Designing a minibinder against UPF0102 protein THIX_20807

Our target is THIX_20807, a UPF0102 protein from Burkholderiales. The site consists of one face of a helix, together with neighbouring strands and loops.

The target sequence: MEDVGDMRQDPAKAATRPPGQVGALAEDAAWNYLQRQGLQLVERNYRVRGGEIDIIARDSKGPLVFVEVRARASAAFGGASASVDARKRARILLAARHYLMRFPGEMACRFDVVAIEGGQLHWIRDAFDADG

We start from this 93-residue minibinder: SKEEKKIKKLIDKLSDEEKAKLKSYVGLLSVIFPNFAQNYSDNNPKPITKKDFDKFFERFLKEVGDDLSPELIKILKKLFKVKEKNFFKQQKQ

Predicted structure:
Amino acid sequence: MEDVGDMRQDPAKAATRPPGQVGALAEDAAWNYLQRQGLQLVERNYRVRGGEIDIIARDSKGPLVFVEVRARASAAFGGASASVDARKRARILLAARHYLMRFPGEMACRFDVVAIEGGQLHWIRDAFDADG
Amino acid sequence: SKEEKKIKKLIDKLSDEEKAKLKSYVGLLSVIFPNFAQNYSDNNPKPITKKDFDKFFERFLKEVGDDLSPELIKILKKLFKVKEKNFFKQQKQ
Repeated sequence: MEDVGDMRQDPAKAATRPPGQVGALAEDAAWNYLQRQGLQLVERNYRVRGGEIDIIARDSKGPLVFVEVRARASAAFGGASASVDARKRARILLAARHYLMRFPGEMACRFDVVAIEGGQLHWIRDAFDADG
Repeated sequence: SKEEKKIKKLIDKLSDEEKAKLKSYVGLLSVIFPNFAQNYSDNNPKPITKKDFDKFFERFLKEVGDDLSPELIKILKKLFKVKEKNFFKQQKQ
């Protein structure tokens, strides 16, 4: 509610996050981890109307990997795990389909989650399907 | 260790709810801080400085500060300063 008055001031301020979530720093930590695991960066913070993807990477000579980063400080449970709600999945899928339009044919892809909670980082491969 | 004893006394005064919240944020920092430090070292020819760590922590507080009371922010600052000192000790040792 209070962000309505600040929408023209600071772009970083306009992108508010839920309480107890660490956005840009958690995303950096997730990418640093994935990079050390051998993923190659394609793009970060890809945005289209109605959707967004935190990290787009490539698994060696394998698929494109669309990564959602979740990080929560609160002990409100099950929230930072692999379970991405249906609305968030739809936004990720929309952005991924838009990104994939740049390729002439079918492009193998998968959807991963990096969850940071309880002092641990969990990389969940194939956290959900593109077909739902 | 004098600093650690002072921090423990501050933590002991917190409610159980505040202690749980502090533990959660300490947990998040324990993942993000080493990753920041390692990534900086991997990508920069010059060594990471204390100012770089202070900037990192100020970014952290900017992102989560609305969820933290002034008392928790004070405690997190003190805990971060201890971690910072230990990091630079290990780099010199």

The binder meets the site mainly through its second and third helices. Each mutant is made from the best design so far, the incumbent, and compared with it. All structures here are predicted, and all effects are computed from their interfaces rather than measured.

1. We begin with L29F and N35H, and predicted binding is improved. In the binder's second helix, Asn35 touches target Ala29 and hydrogen-bonds to Arg36. The histidine keeps Ala29, reaches target Tyr33 and trades the Arg36 bond for a backbone hydrogen bond with Asn32. Binder position 29 makes no lasting contact either way, so histidine is the likelier contributor, though this pair cannot prove it. Both substitutions carry forward.

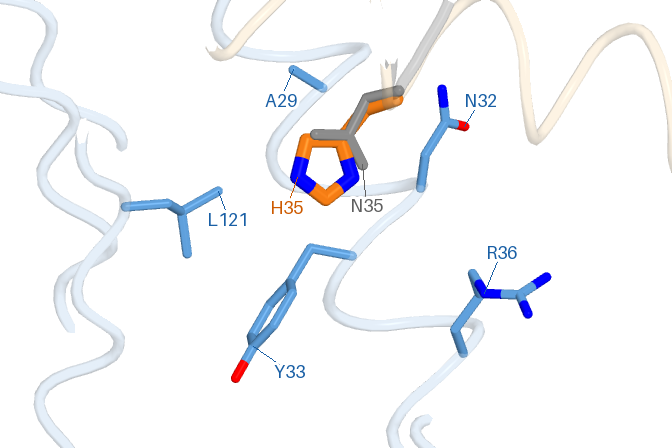
N35H beside target Ala29, Asn32, Tyr33 and Arg36, with the old side chain gray, the new one orange and target residues blue. Here and below, any dashes link polar atoms that lie close in one sampled model; only those that persist from model to model count as bonds in the text.

2. With E63L, in the third helix, computed binding goes down sharply. The glutamate lies against target Val22, whereas the leucine meets target Leu25 and the binder shifts. Adding a hydrophobic side chain beside a hydrophobic patch may fail if it disturbs the overall fit.

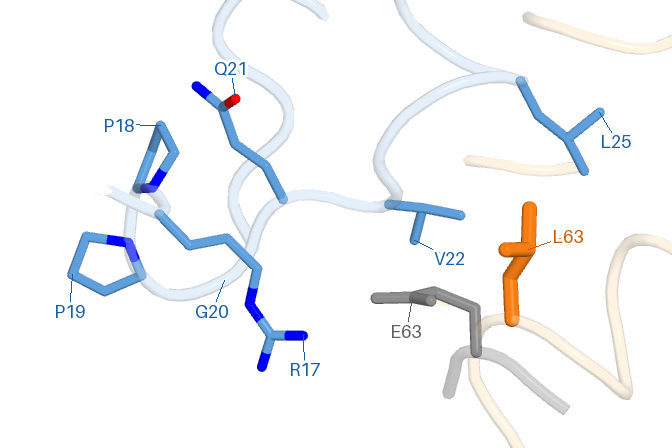
E63L with target Gly20, Gln21, Val22 and Leu25.

3. R59G leaves predicted binding about unchanged. This third-helix arginine rests on target Leu25, while glycine only grazes target Gln21. The binder moves, gaining contacts through its His35 and Phe36 and losing some through its Val31 and Ile32. These changes may offset one another, and we keep the incumbent.

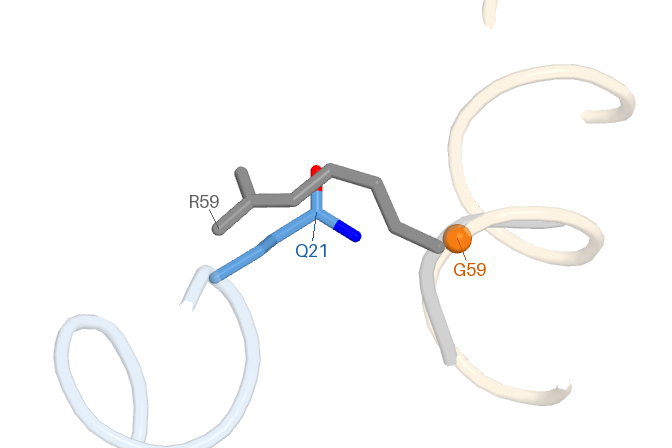
R59G near target Gln21, with the old binder laid onto the new pose.

4. The F36A mutant is predicted to bind much more weakly. Binder Phe36, in the second helix, only brushes target Asn32, and in a shifted pose the alanine actually contacts target Asp28 and Ala29. Those contacts do not explain the loss; perhaps the ring supports the binder's own helix packing.

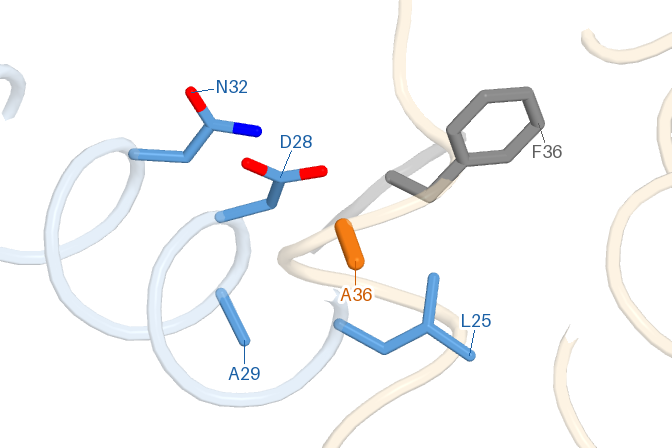
F36A with target Leu25, Asp28, Ala29 and Asn32.

5. E63G is computed to be favorable. The glutamate's contact with target Val22 gives way to a light touch along Gly20, Gln21 and Val22. The binder resettles: its Phe60 takes over from its Val64 against target Val22, and its His35 now packs against target Asn32, with a hydrogen bond replacing the earlier backbone one. Given how leucine fares, removing bulk here plausibly allows better seating. This becomes the incumbent.

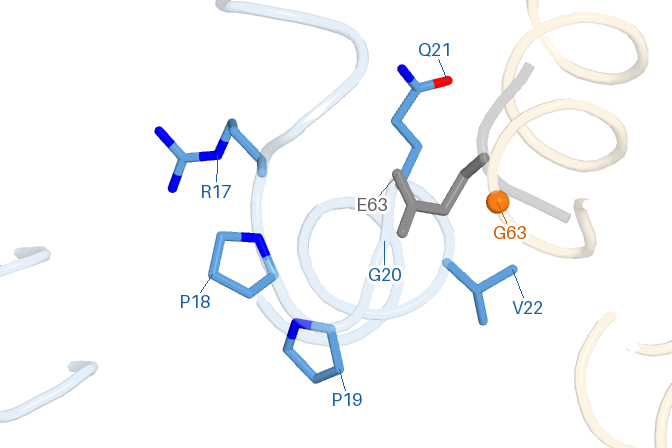
E63G alongside the target stretch from Arg17 to Val22.

6. S69T makes essentially no difference to computed binding. Neither serine nor threonine keeps contact with the target from this binder loop, so the extra methyl group presumably has nothing to engage. Serine stays.

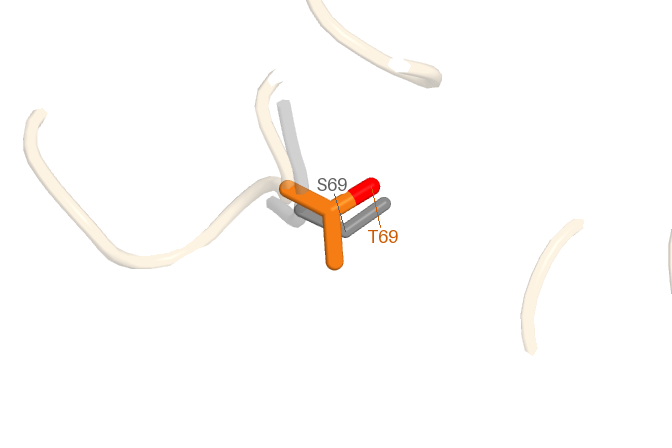
S69T, with no target residue close enough to draw.

7. Q38R is predicted to diminish binding. Both side chains lean on target Arg36 from the binder's second helix, but arginine brings a positive charge close to another. Repulsion is the likely cost.

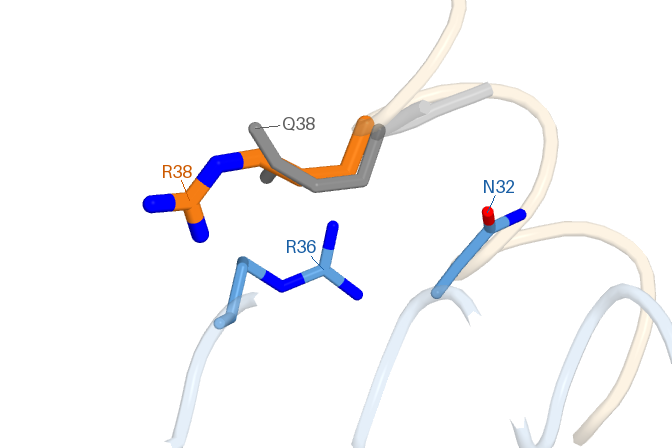
Q38R with target Asn32 and Arg36.

8. For L28M, predicted binding holds roughly steady. From the second helix, leucine contacts target Arg72, Ala73 and Ile116; methionine contacts Val22, Ala71 and Ala73. A flexible nonpolar chain seems to find a comparable fit, and the incumbent keeps leucine.

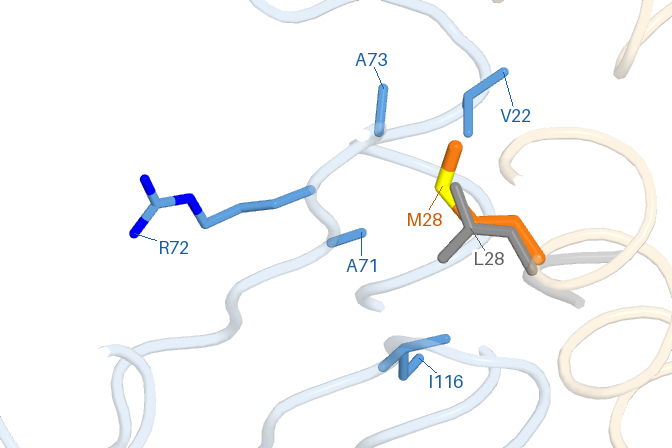
L28M among target Val22, Ala71, Arg72, Ala73 and Ile116.

9. With F60I, predicted binding is reduced. The third-helix phenylalanine spans target Val22 and Leu25, while isoleucine reaches only Leu25. A new hydrogen bond from binder Arg59 to target Gln21 apparently cannot make up for the broad ring.

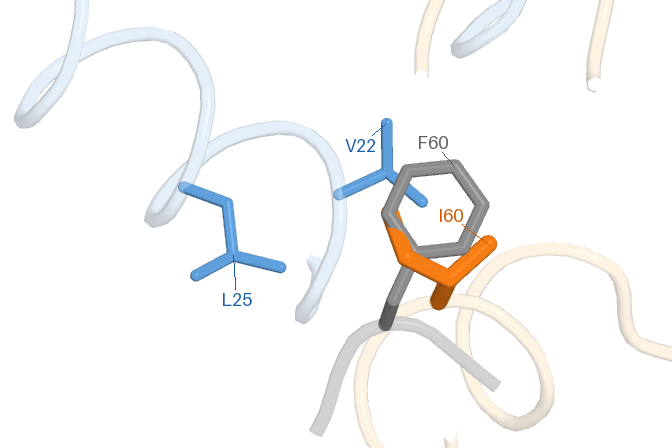
F60I with target Val22 and Leu25.

10. G27L and Q38R together are computed to be unfavorable. Binder Gly27 scarcely reaches target Gly119, whereas leucine covers Gly118 and Gly119. Arginine again sits near target Arg36, and binder His35 loses its hold on target Asn32. Since Q38R is unfavorable alone, we can say only that the leucine does not rescue it.

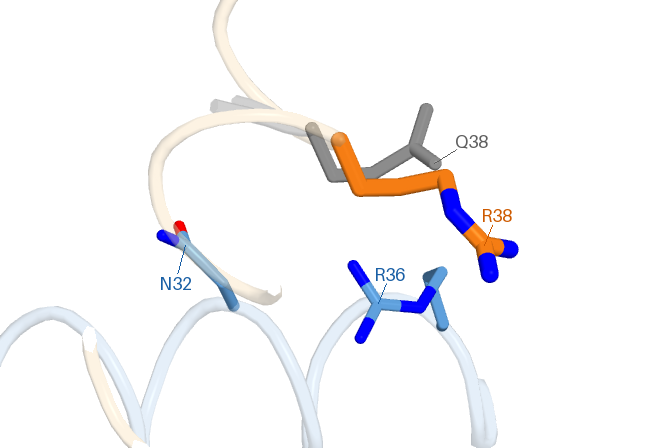
Q38R in the double mutant, with target Asn32 and Arg36.

11. H35N restores the starting residue, and computed binding goes down steeply. Histidine contacts target Ala29, Asn32 and Tyr33 and hydrogen-bonds to Asn32; asparagine retains only Ala29. Because binder Phe29 stays in place, this isolates the value of His35, whose ring probably suits the site by offering both a flat packing surface and polar nitrogens.

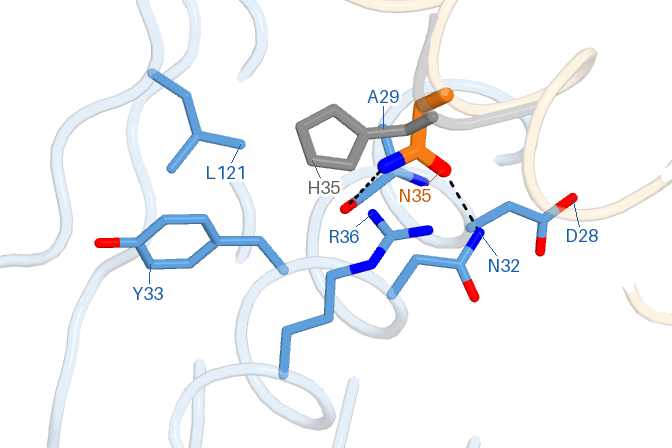
H35N with target Ala29, Asn32, Tyr33 and Arg36.

12. The L28H mutant is predicted to bind far more weakly. Histidine touches target Ala71 and Arg72 and hydrogen-bonds to the Arg72 backbone, but gives up leucine's contacts with Ala73 and Ile116. The polar bond appears a poor exchange for nonpolar packing.

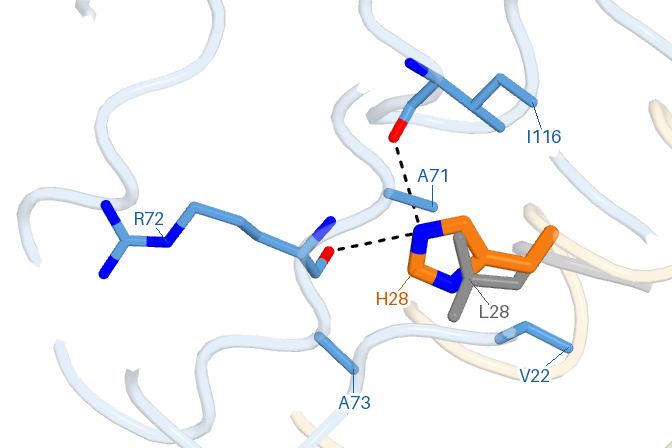
L28H among target Ala71, Arg72, Ala73 and Ile116.

13. With L28E, predicted binding is greatly reduced. Glutamate touches target Val22 and hydrogen-bonds to the Ala73 backbone, losing leucine's packing against Arg72, Ala73 and Ile116. Partly burying a charge is probably costly too. With methionine tolerated and both polar replacements unfavorable, this position seems to need a hydrophobic side chain.

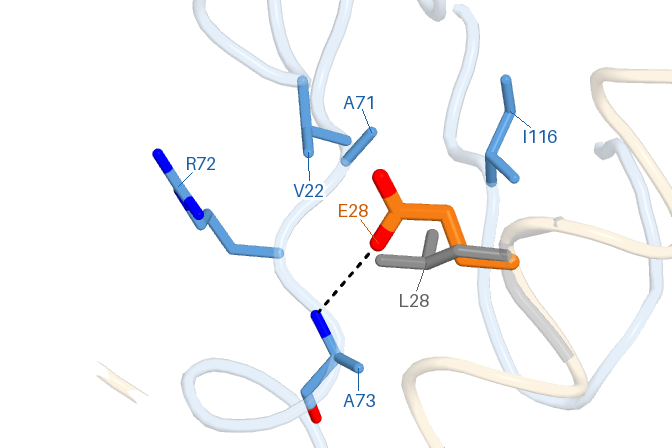
L28E among target Val22, Arg72, Ala73 and Ile116.

14. Combining V31A and I32K is computed to be highly unfavorable. In the incumbent's second helix, Val31 sits against target Ile116, Gly119, Gln120 and Leu121, and Ile32 against target Leu25, Ala26 and Ala29. The mutant cannot be placed reliably on the target, so we have no new contacts to read. Shrinking one hydrophobic residue and charging its neighbour could each do harm, and we cannot separate them.

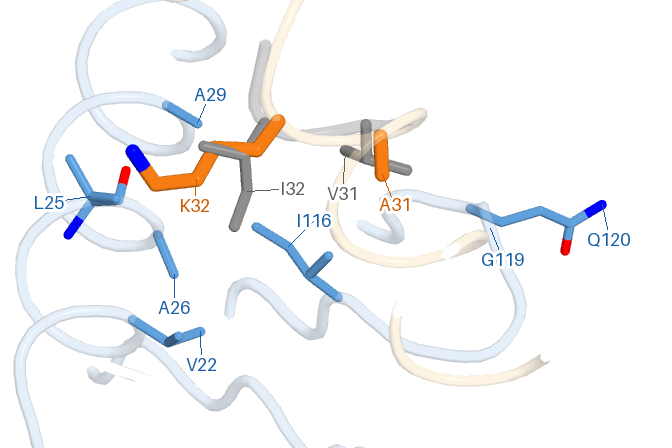
V31A and I32K laid onto the earlier design's pose, with target Leu25, Ala26, Ala29, Ile116, Gly119 and Gln120.

15. S24G is predicted to boost binding. The second-helix serine rests on target Ala73, while glycine skims the loop of Ala73, Ser74 and Ala75. Such light contacts explain little, although losing the side chain may let the helix sit more comfortably against that loop. We have a new incumbent.

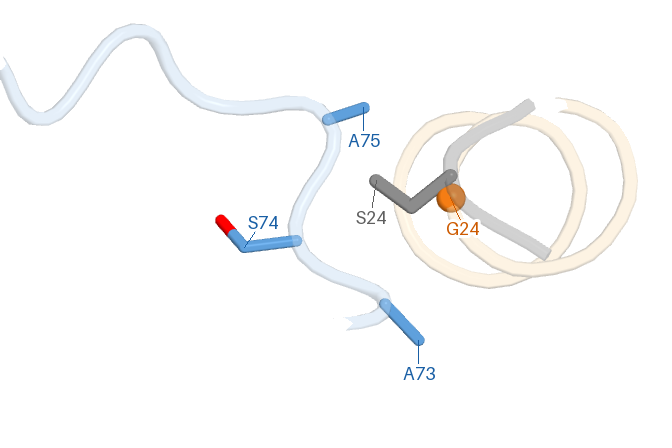
S24G beside target Ala73, Ser74 and Ala75.

16. With Y25K and N39G, both in the second helix, computed binding goes down. Binder position 25 still contacts target Ala73, and position 39 still only grazes target Asn32. The losses lie elsewhere: binder Leu28 leaves target Arg72, and binder His35 exchanges its packing and hydrogen bond with target Asn32 for a backbone bond. Either substitution could be responsible, and neither is kept.

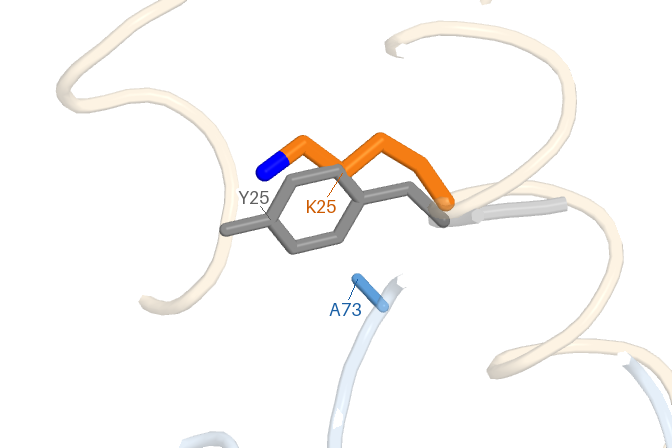
Y25K with target Ala73.

17. The mutant carrying Q38I and G63L is predicted to bind much more weakly. Binder Gln38 hydrogen-bonds to target Asn32 and Arg36, whereas isoleucine can only rest against Arg36. Leucine presses on target Val22 and Leu25, where binder Gly63 just skims Gly20 through Val22. That echoes E63L, but lost hydrogen bonds and added bulk may both contribute. The incumbent stands.

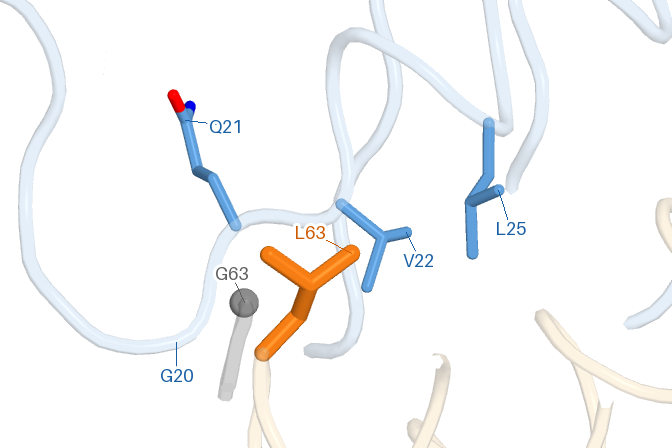
G63L with target Gly20, Gln21, Val22 and Leu25.

The best design overall is mutant 15, which carries S24G, L29F, N35H and E63G and is predicted to bind far more tightly than the starting design.

Its sequence: SKEEKKIKKLIDKLSDEEKAKLKGYVGLFSVIFPHFAQNYSDNNPKPITKKDFDKFFERFLKGVGDDLSPELIKILKKLFKVKEKNFFKQQKQ

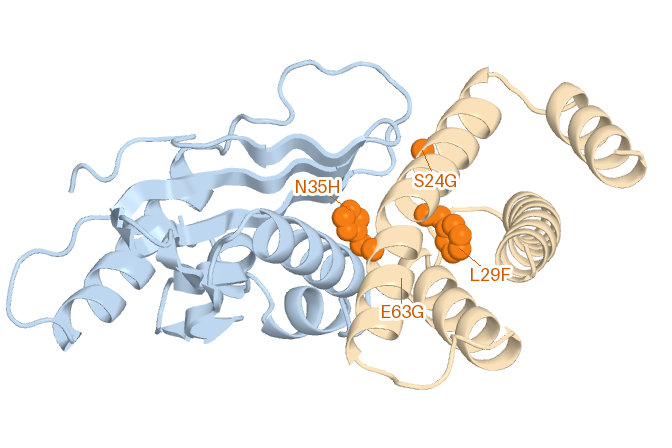
The final complex, with the target pale blue, the binder pale orange and side chains that differ from the start as orange spheres.

So what does this target want? The predictions favor a hydrophobic centre on the binder's second helix: leucine or methionine at 28 beside target Ala73 and, though tested only as a pair, Val31 against the target's Ile116 and Leu121 and Ile32 against its Leu25 and Ala29. On the third helix, they favor the ring of Phe60 across target Val22 and Leu25.

At the polar end, they favor binder His35 and Gln38, which between them engage target Asn32, Tyr33 and Arg36. Binder Asp42 adds a modelled salt bridge to that arginine, although no mutant tests it. Where the binder passes target loops, at its positions 24 and 63, glycine is the best residue tried.

Finally, the predictions argue against polar or charged residues at binder position 28, a positive charge at 38, leucine at 63, and trimming Phe36 or Phe60, even though Phe36 hardly meets the target.